# Designing a minibinder against a nitrite reductase small subunit

A tryptophan, set in a loop between a proline and a histidine, is the landmark of this site on the assimilatory nitrite reductase [NAD(P)H] small subunit from Planctomycetota. The binder is a 75-residue miniprotein. All structures and binding outcomes here are computed, not measured.

Target sequence: MKGKHWVRLLPTNALAPGAAKYVEAGGLELAAFHLSDPDRFVVTANSCPHAGGNLAAGQVEGREVTCPWHCWKFDLDNGRCTLSETVQLRRYEARVEGGFIWARLDQPLPPGPPNAEGPS

Starting binder: NEIARMLRQMSPEDQRDFQEEHRQYRRRRAQPVGPENPGVRYYVDPNDPETTLRMLRDFLRRYRASGGHPARRQQ

A model of the two together, with the target as the first chain:
Amino acid sequence: MKGKHWVRLLPTNALAPGAAKYVEAGGLELAAFHLSDPDRFVVTANSCPHAGGNLAAGQVEGREVTCPWHCWKFDLDNGRCTLSETVQLRRYEARVEGGFIWARLDQPLPPGPPNAEGPS
Amino acid sequence: NEIARMLRQMSPEDQRDFQEEHRQYRRRRAQPVGPENPGVRYYVDPNDPETTLRMLRDFLRRYRASGGHPARRQQ
Repeated sequence: MKGKHWVRLLPTNALAPGAAKYVEAGGLELAAFHLSDPDRFVVTANSCPHAGGNLAAGQVEGREVTCPWHCWKFDLDNGRCTLSETVQLRRYEARVEGGFIWARLDQPLPPGPPNAEGPS
Repeated sequence: NEIARMLRQMSPEDQRDFQEEHRQYRRRRAQPVGPENPGVRYYVDPNDPETTLRMLRDFLRRYRASGGHPARRQQ
């Protein structure tokens, strides 16, 4: 069942820790991120939900990416924006198998829970 | 951030037109991951902020000269 709507993207060694890459797959524009603590990969829509900036070219710090166009920050683990409660980054389930990053592109993840740190 | 400042001075419609132009640029620059992954492409532009600034300046020059974005109707 692992293969239903799972798409093999790029090799894990093509994406250094802290890096991001633009990926086109399954008719979608995606951004793939290699995060640390824990070591993991995250796949999102590449178009920043604020105004369509190129997220794969954004600065990654910890679990956040900063869009290079308007400098909005998104949490890569839950898709939430630091500047807006209504703007959310679309994410896809991702896993590593056989030395590749895979993503389930037919079923975007629901919006994540509120930030685990910094409740109101 | 110079990109953000320039974009904020544009109408939402012009921002969307630039977004599409930049998307087409990314598609042209993307390369296949490899023969083992047909249909999957990626790109990296280490100078992306500088490239984006150049594209944005050129877009605004064309926009002011045309009173609109004529290229989006034909191309």

At the start, the binder's first two helices gather around target W69 and H70. The second also reaches target E29, a loop passes target R8, and a short strand pairs with the target strand carrying K21, Y22 and E24. Each round mutates the current lead, the best binder so far, and is compared with it.

## Round 1: Q19A, G39D, Y42V

With Q19A, G39D and Y42V, the design far outperforms the starting binder in silico and becomes the current lead. In the second helix, Q19 hydrogen-bonds to the backbone of target A51. Alanine gives that up but keeps contact with target W69 and meets G52, while binder Q15 gains a hydrogen bond to target H70. Loop position 39 still only grazes the target, and strand position 42 still rests on target K21. A smaller residue at 19 may let the helix settle, though the three mutations share the credit.

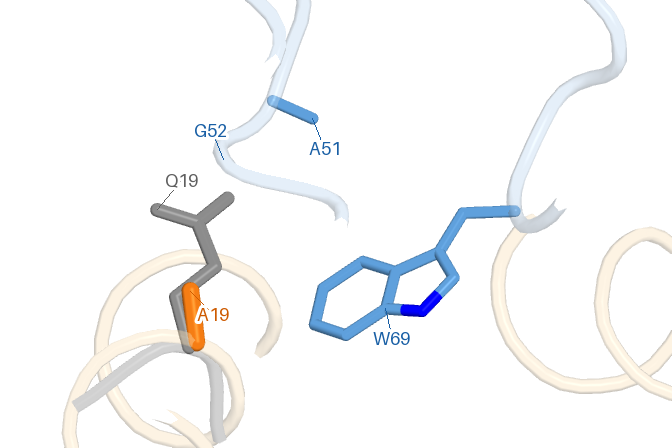
Q19A beside target A51, G52 and W69, with the old side chain gray, the new one orange and target residues blue. In every panel, a dashed line is a polar contact in that particular model; the text counts only contacts that most of the models share.

## Round 2: R23P, Y43K

The pair R23P and Y43K scores far below the current lead, with no reliable placement on the target. In the lead, R23 forms a salt bridge with target E29, and Y43 lies against target Y22 while their backbones pair. Proline removes the charge and probably disrupts the second helix, and lysine removes the aromatic ring. Either could be responsible.

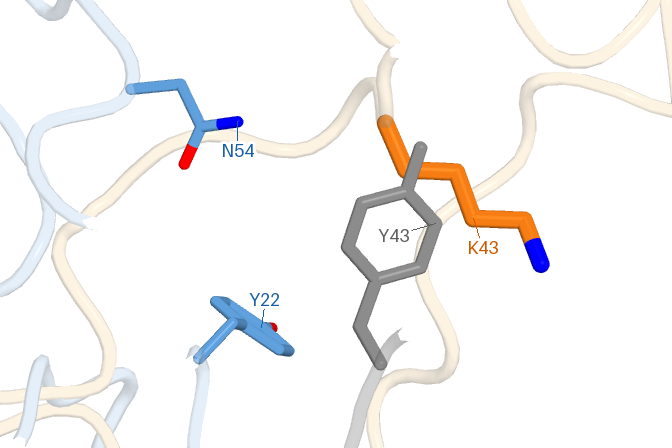
Y43K laid onto the earlier design's pose, with target Y22 and N54.

## Round 3: H22G, R23E

H22G with R23E underperforms badly in silico, and the binder's position becomes uncertain. Glycine removes a side chain that leans on target W69 and tends to loosen a helix. Glutamate puts a negative charge where arginine paired with target E29, so repulsion is plausible.

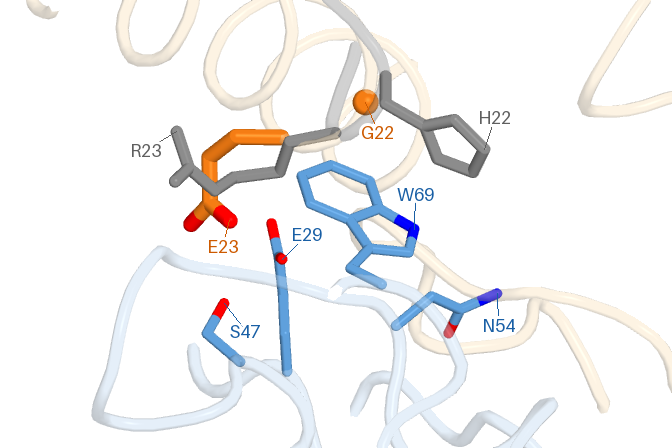
R23E and H22G laid onto the earlier design's pose, with target E29, S47, N54 and W69.

## Round 4: A19M, V33F, E36W

After A19M, V33F and E36W, the modelled interface deteriorates sharply, leaving no trustworthy pose. All three add bulk: at A19 against target G52 and W69, at loop residue V33 against target L10, and at E36, whose salt bridge to target R8 tryptophan cannot make. Crowding and lost charge pairing are both candidate causes.

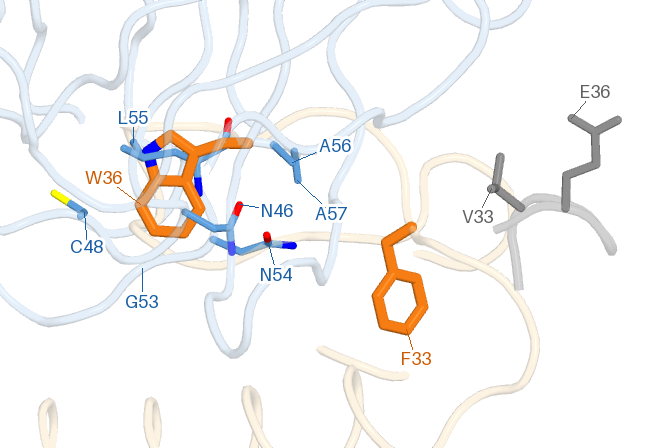
V33F and E36W laid onto the earlier design's pose, with target N46, C48 and G53 through A57.

## Round 5: L7V, Y43F

L7V and Y43F score about level with the current lead, which stays. The shorter valine in the first helix reaches target H70 but no longer W69, and binder A4 loses its backbone hydrogen bond to that tryptophan. Phenylalanine preserves both the packing and the backbone pairing with target Y22, suggesting that the hydroxyl is dispensable.

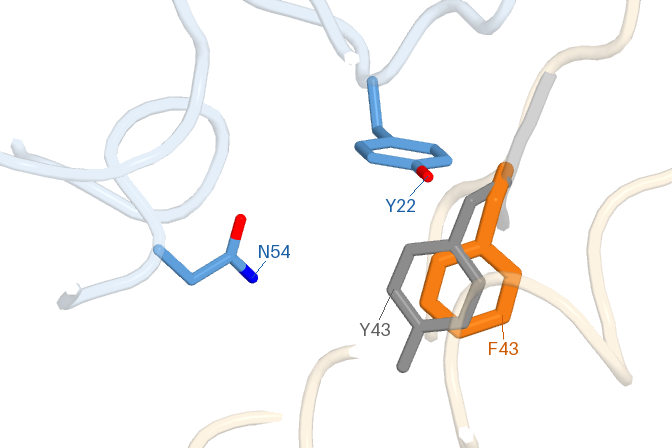
Y43F beside target Y22 and N54.

## Round 6: G34D, D48E

The modelled interface improves with G34D and D48E, and both are carried forward. Loop residue G34 had no stable contact, whereas aspartate forms a salt bridge with target R8, joining binder E36. In the third helix, E48 only brushes target N54, much as D48 did. The new charge pair is the likelier explanation, apparently outweighing lost packing on target L10, K21 and A25, but it is not tested alone.

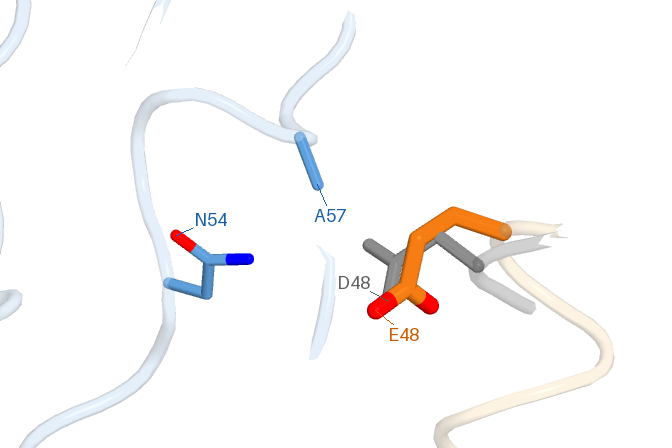
D48E beside target N54 and A57.

## Round 7: L7F, Y43H

Combining L7F and Y43H gives a design that scores below the current lead, so neither is kept. Phenylalanine covers target W69 and H70 as leucine did, and histidine keeps the packing and backbone pairing with target Y22. Some packing is even gained elsewhere, so the contacts do not explain the decline.

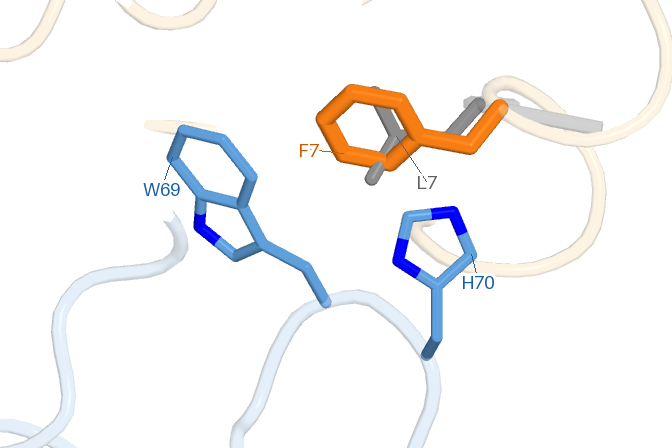
L7F beside target W69 and H70.

## Round 8: A19L, E36Q

A19L together with E36Q underperforms the current lead by a wide margin in silico. Leucine touches target W69 as alanine did, while neutral glutamine reduces the salt bridge with target R8 to a hydrogen bond. Extra bulk at 19, the missing charge, or both may be to blame. Packing regained on target L10, K21 and A25 does not rescue the design.

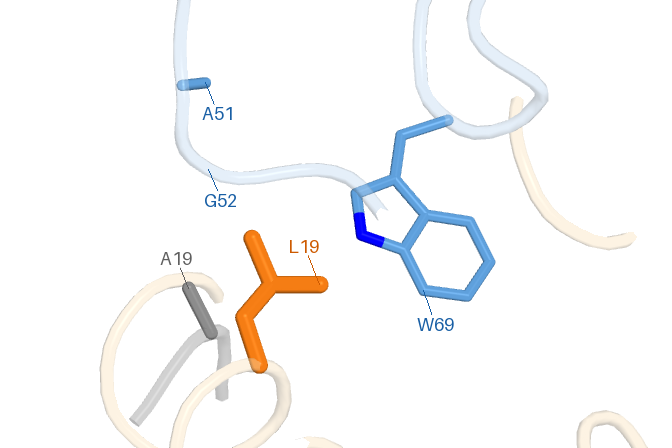
A19L beside target A51, G52 and W69.

## Round 9: R29N

R29N leaves the modelled interface essentially as good as before, and is not retained. Neither arginine nor asparagine at this position in the binder's second helix makes a lasting contact with the target, which fits the indifference.

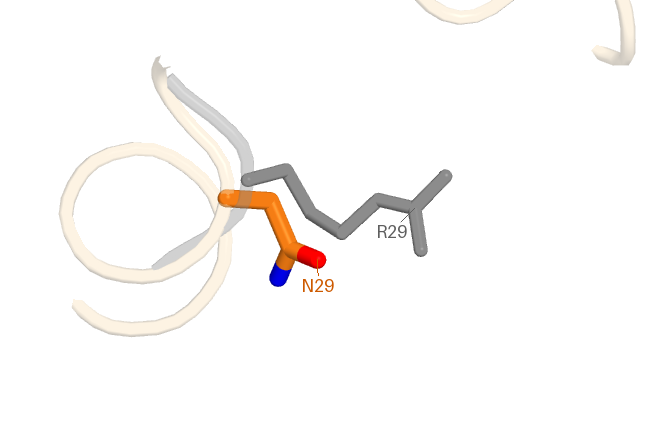
R29N, with no target residue close enough to be drawn.

## Round 10: L7I, E36D

With L7I and E36D, the design ties roughly with the current lead in silico and does not replace it. Isoleucine retains contact with target W69 and H70, although binder I3, A4 and H22 lose theirs with the tryptophan. The shorter aspartate scarcely reaches target R8, while binder N37 gains a hydrogen bond to that residue's backbone. The salt bridge from position 36 therefore seems expendable, at least with D34 present and the negative charge kept.

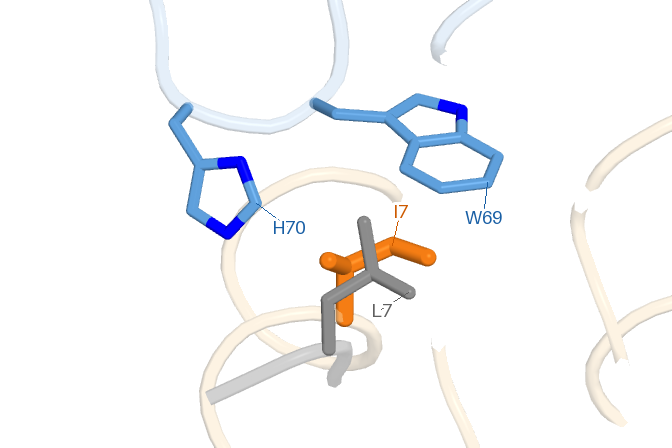
L7I beside target W69 and H70.

## Round 11: P49H

P49H alone scores above the current lead and takes its place. Neither residue at this third-helix position has a steady target contact. Next door, E48 gains a hydrogen bond to target N54, and binder V42 returns to target K21, though binder Y43 loses its backbone bond to target Y22. The benefit looks indirect, perhaps because removing proline lets the helix adjust.

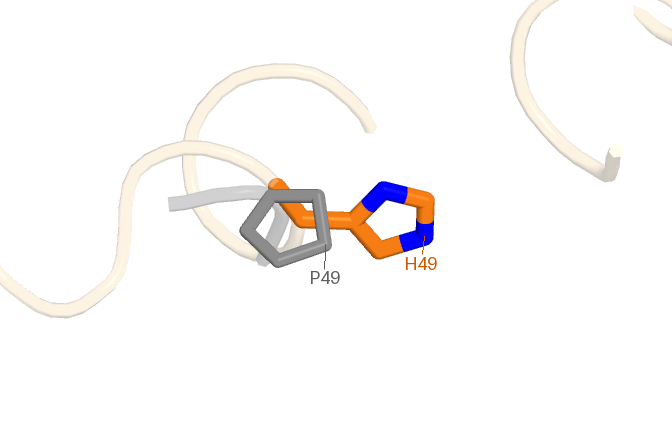
P49H, with no target residue near enough to be shown.

## Round 12: R26K, V44D

R26K plus V44D outperforms the current lead in silico, and the run continues from this design. In the second helix, lysine keeps arginine's packing on target Y22 and N54 but drops the salt bridge to target E29, which binder R27 takes up. Just past the binder's strand, V44 hardly met target K21, whereas aspartate forms a salt bridge with it. Binder H22 also reaches target N54. Better charge pairing is a reasonable reading, although the two contributions cannot be separated.

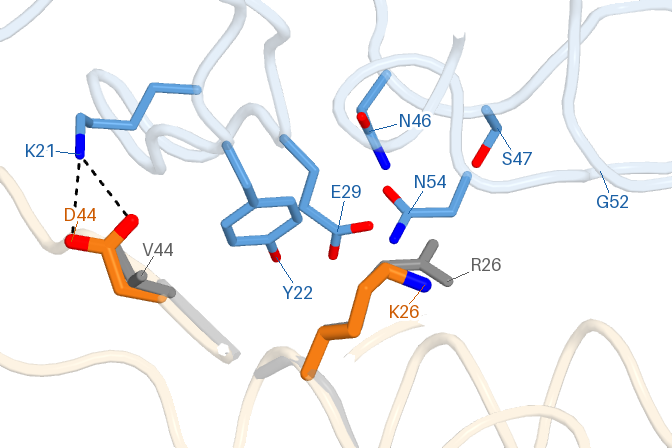
R26K and V44D among target K21, Y22, E29, N46, S47, G52 and N54.

## Round 13: Q15M, R41V, V42F

Introducing Q15M, R41V and V42F makes the modelled interface deteriorate severely. Methionine in the second helix trades a hydrogen bond to target H70 for simple packing. In the strand, V41 keeps the backbone pairing with target E24 but loses the salt bridge, and F42 sits on target K21 as valine did. Greasy contacts seem a poor substitute for these polar ones, and bulk at 42 may add to the cost.

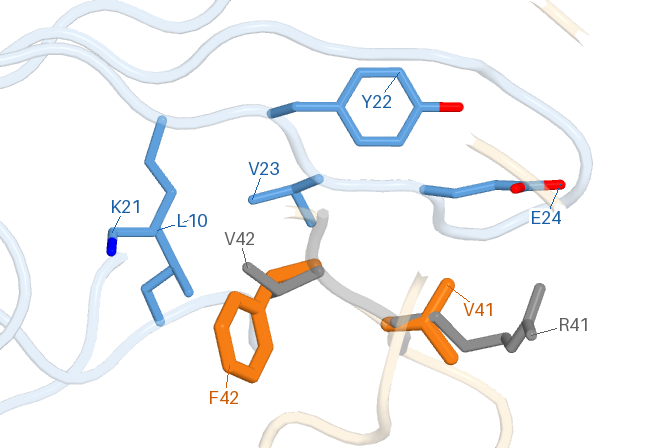
R41V and V42F beside target L10, K21, Y22, V23 and E24.

## Round 14: I3V

I3V makes no appreciable difference in silico, so isoleucine stays. Both branched side chains in the first helix rest against target W69, and the extra carbon appears to add little.

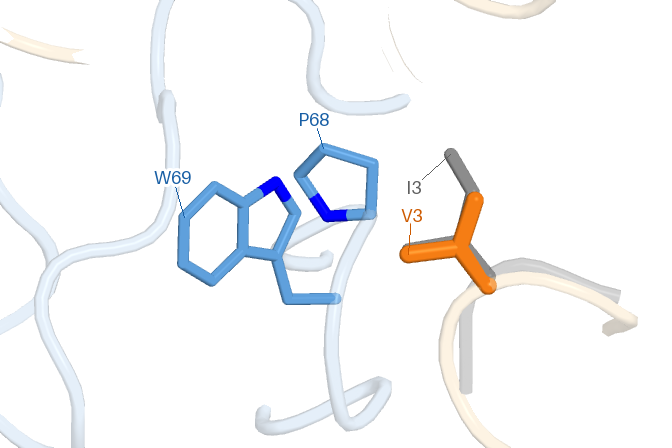
I3V beside target P68 and W69.

## Round 15: V42W

On its own, V42W scores below the current lead and is dropped. Valine touches only target K21, while tryptophan also spreads over target L10, P11 and V23. More contact brings no predicted gain here, possibly because the large ring strains the neighbouring strand pairing.

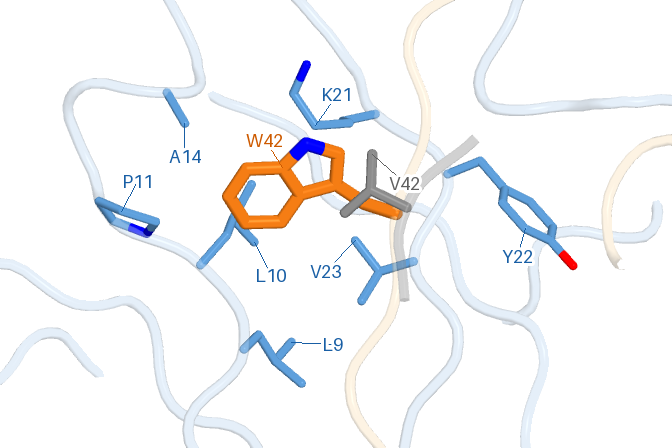
V42W among target L9, L10, P11, A14, K21, Y22 and V23.

## Round 16: A19R, K26R

The design carrying A19R and K26R scores far below the current lead. R19 hydrogen-bonds to the backbone of target A51 and lies against G52 and W69. R26 recovers its salt bridge to target E29, while binder R27 loses its own. Both mutations reverse a shortening seen in earlier gains, and the drop again suggests little room at 19, without isolating it.

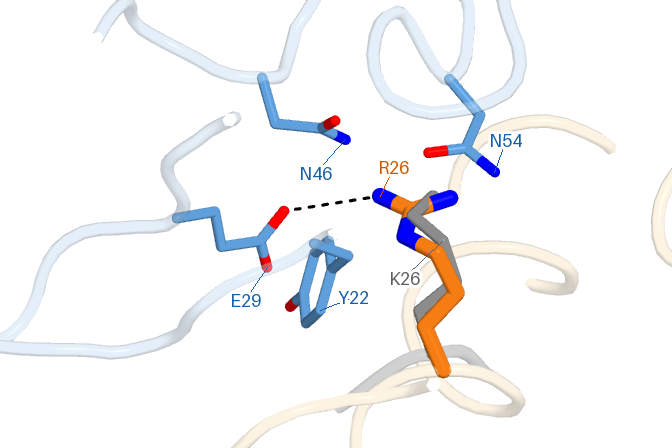
K26R beside target Y22, E29, N46 and N54.

## What this target wants

The best design comes from round 12 and carries Q19A, R26K, G34D, G39D, Y42V, V44D, D48E and P49H. It scores far above the starting binder, with a confidently predicted interface.

Final binder: NEIARMLRQMSPEDQRDFAEEHRQYKRRRAQPVDPENPDVRVYDDPNEHETTLRMLRDFLRRYRASGGHPARRQQ

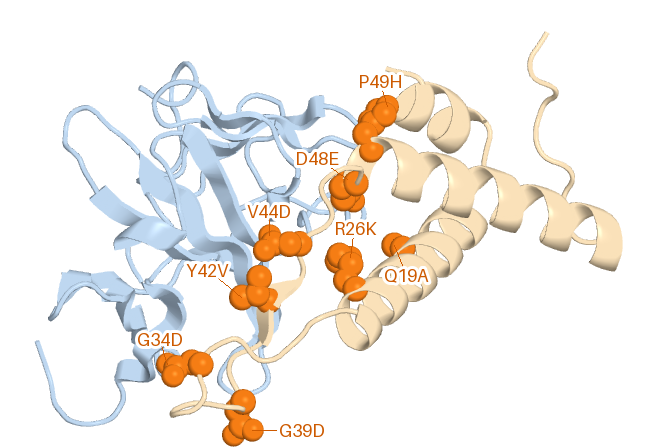
The whole final complex, with the target pale blue, the binder pale orange and side chains that differ from the start as orange spheres.

Around target W69, the predictions favor a hydrophobic cradle of binder I3, L7, F18 and A19, joined by H22, with Q15 hydrogen-bonding to target H70. Positions 3 and 7 tolerate modest aliphatic swaps. Alanine is preferred at 19: every design that enlarges it fares much worse, though always with other mutations.

Elsewhere they favor complementary charges: binder D34 and E36 for target R8, D44 for target K21, R23 and R27 for target E29, and R41 for target E24. Along the paired strands, binder position 43 suits tyrosine or phenylalanine against target Y22, and 42 suits a compact valine. Binder K26 and E48 meet target N54, and histidine is preferred to proline at 49.

The predictions argue against bulk at 19 or 42, proline or glycine in the contacting stretch of the second helix, an acid facing target E29, and hydrophobic replacements for the polar partners of target H70 and E24.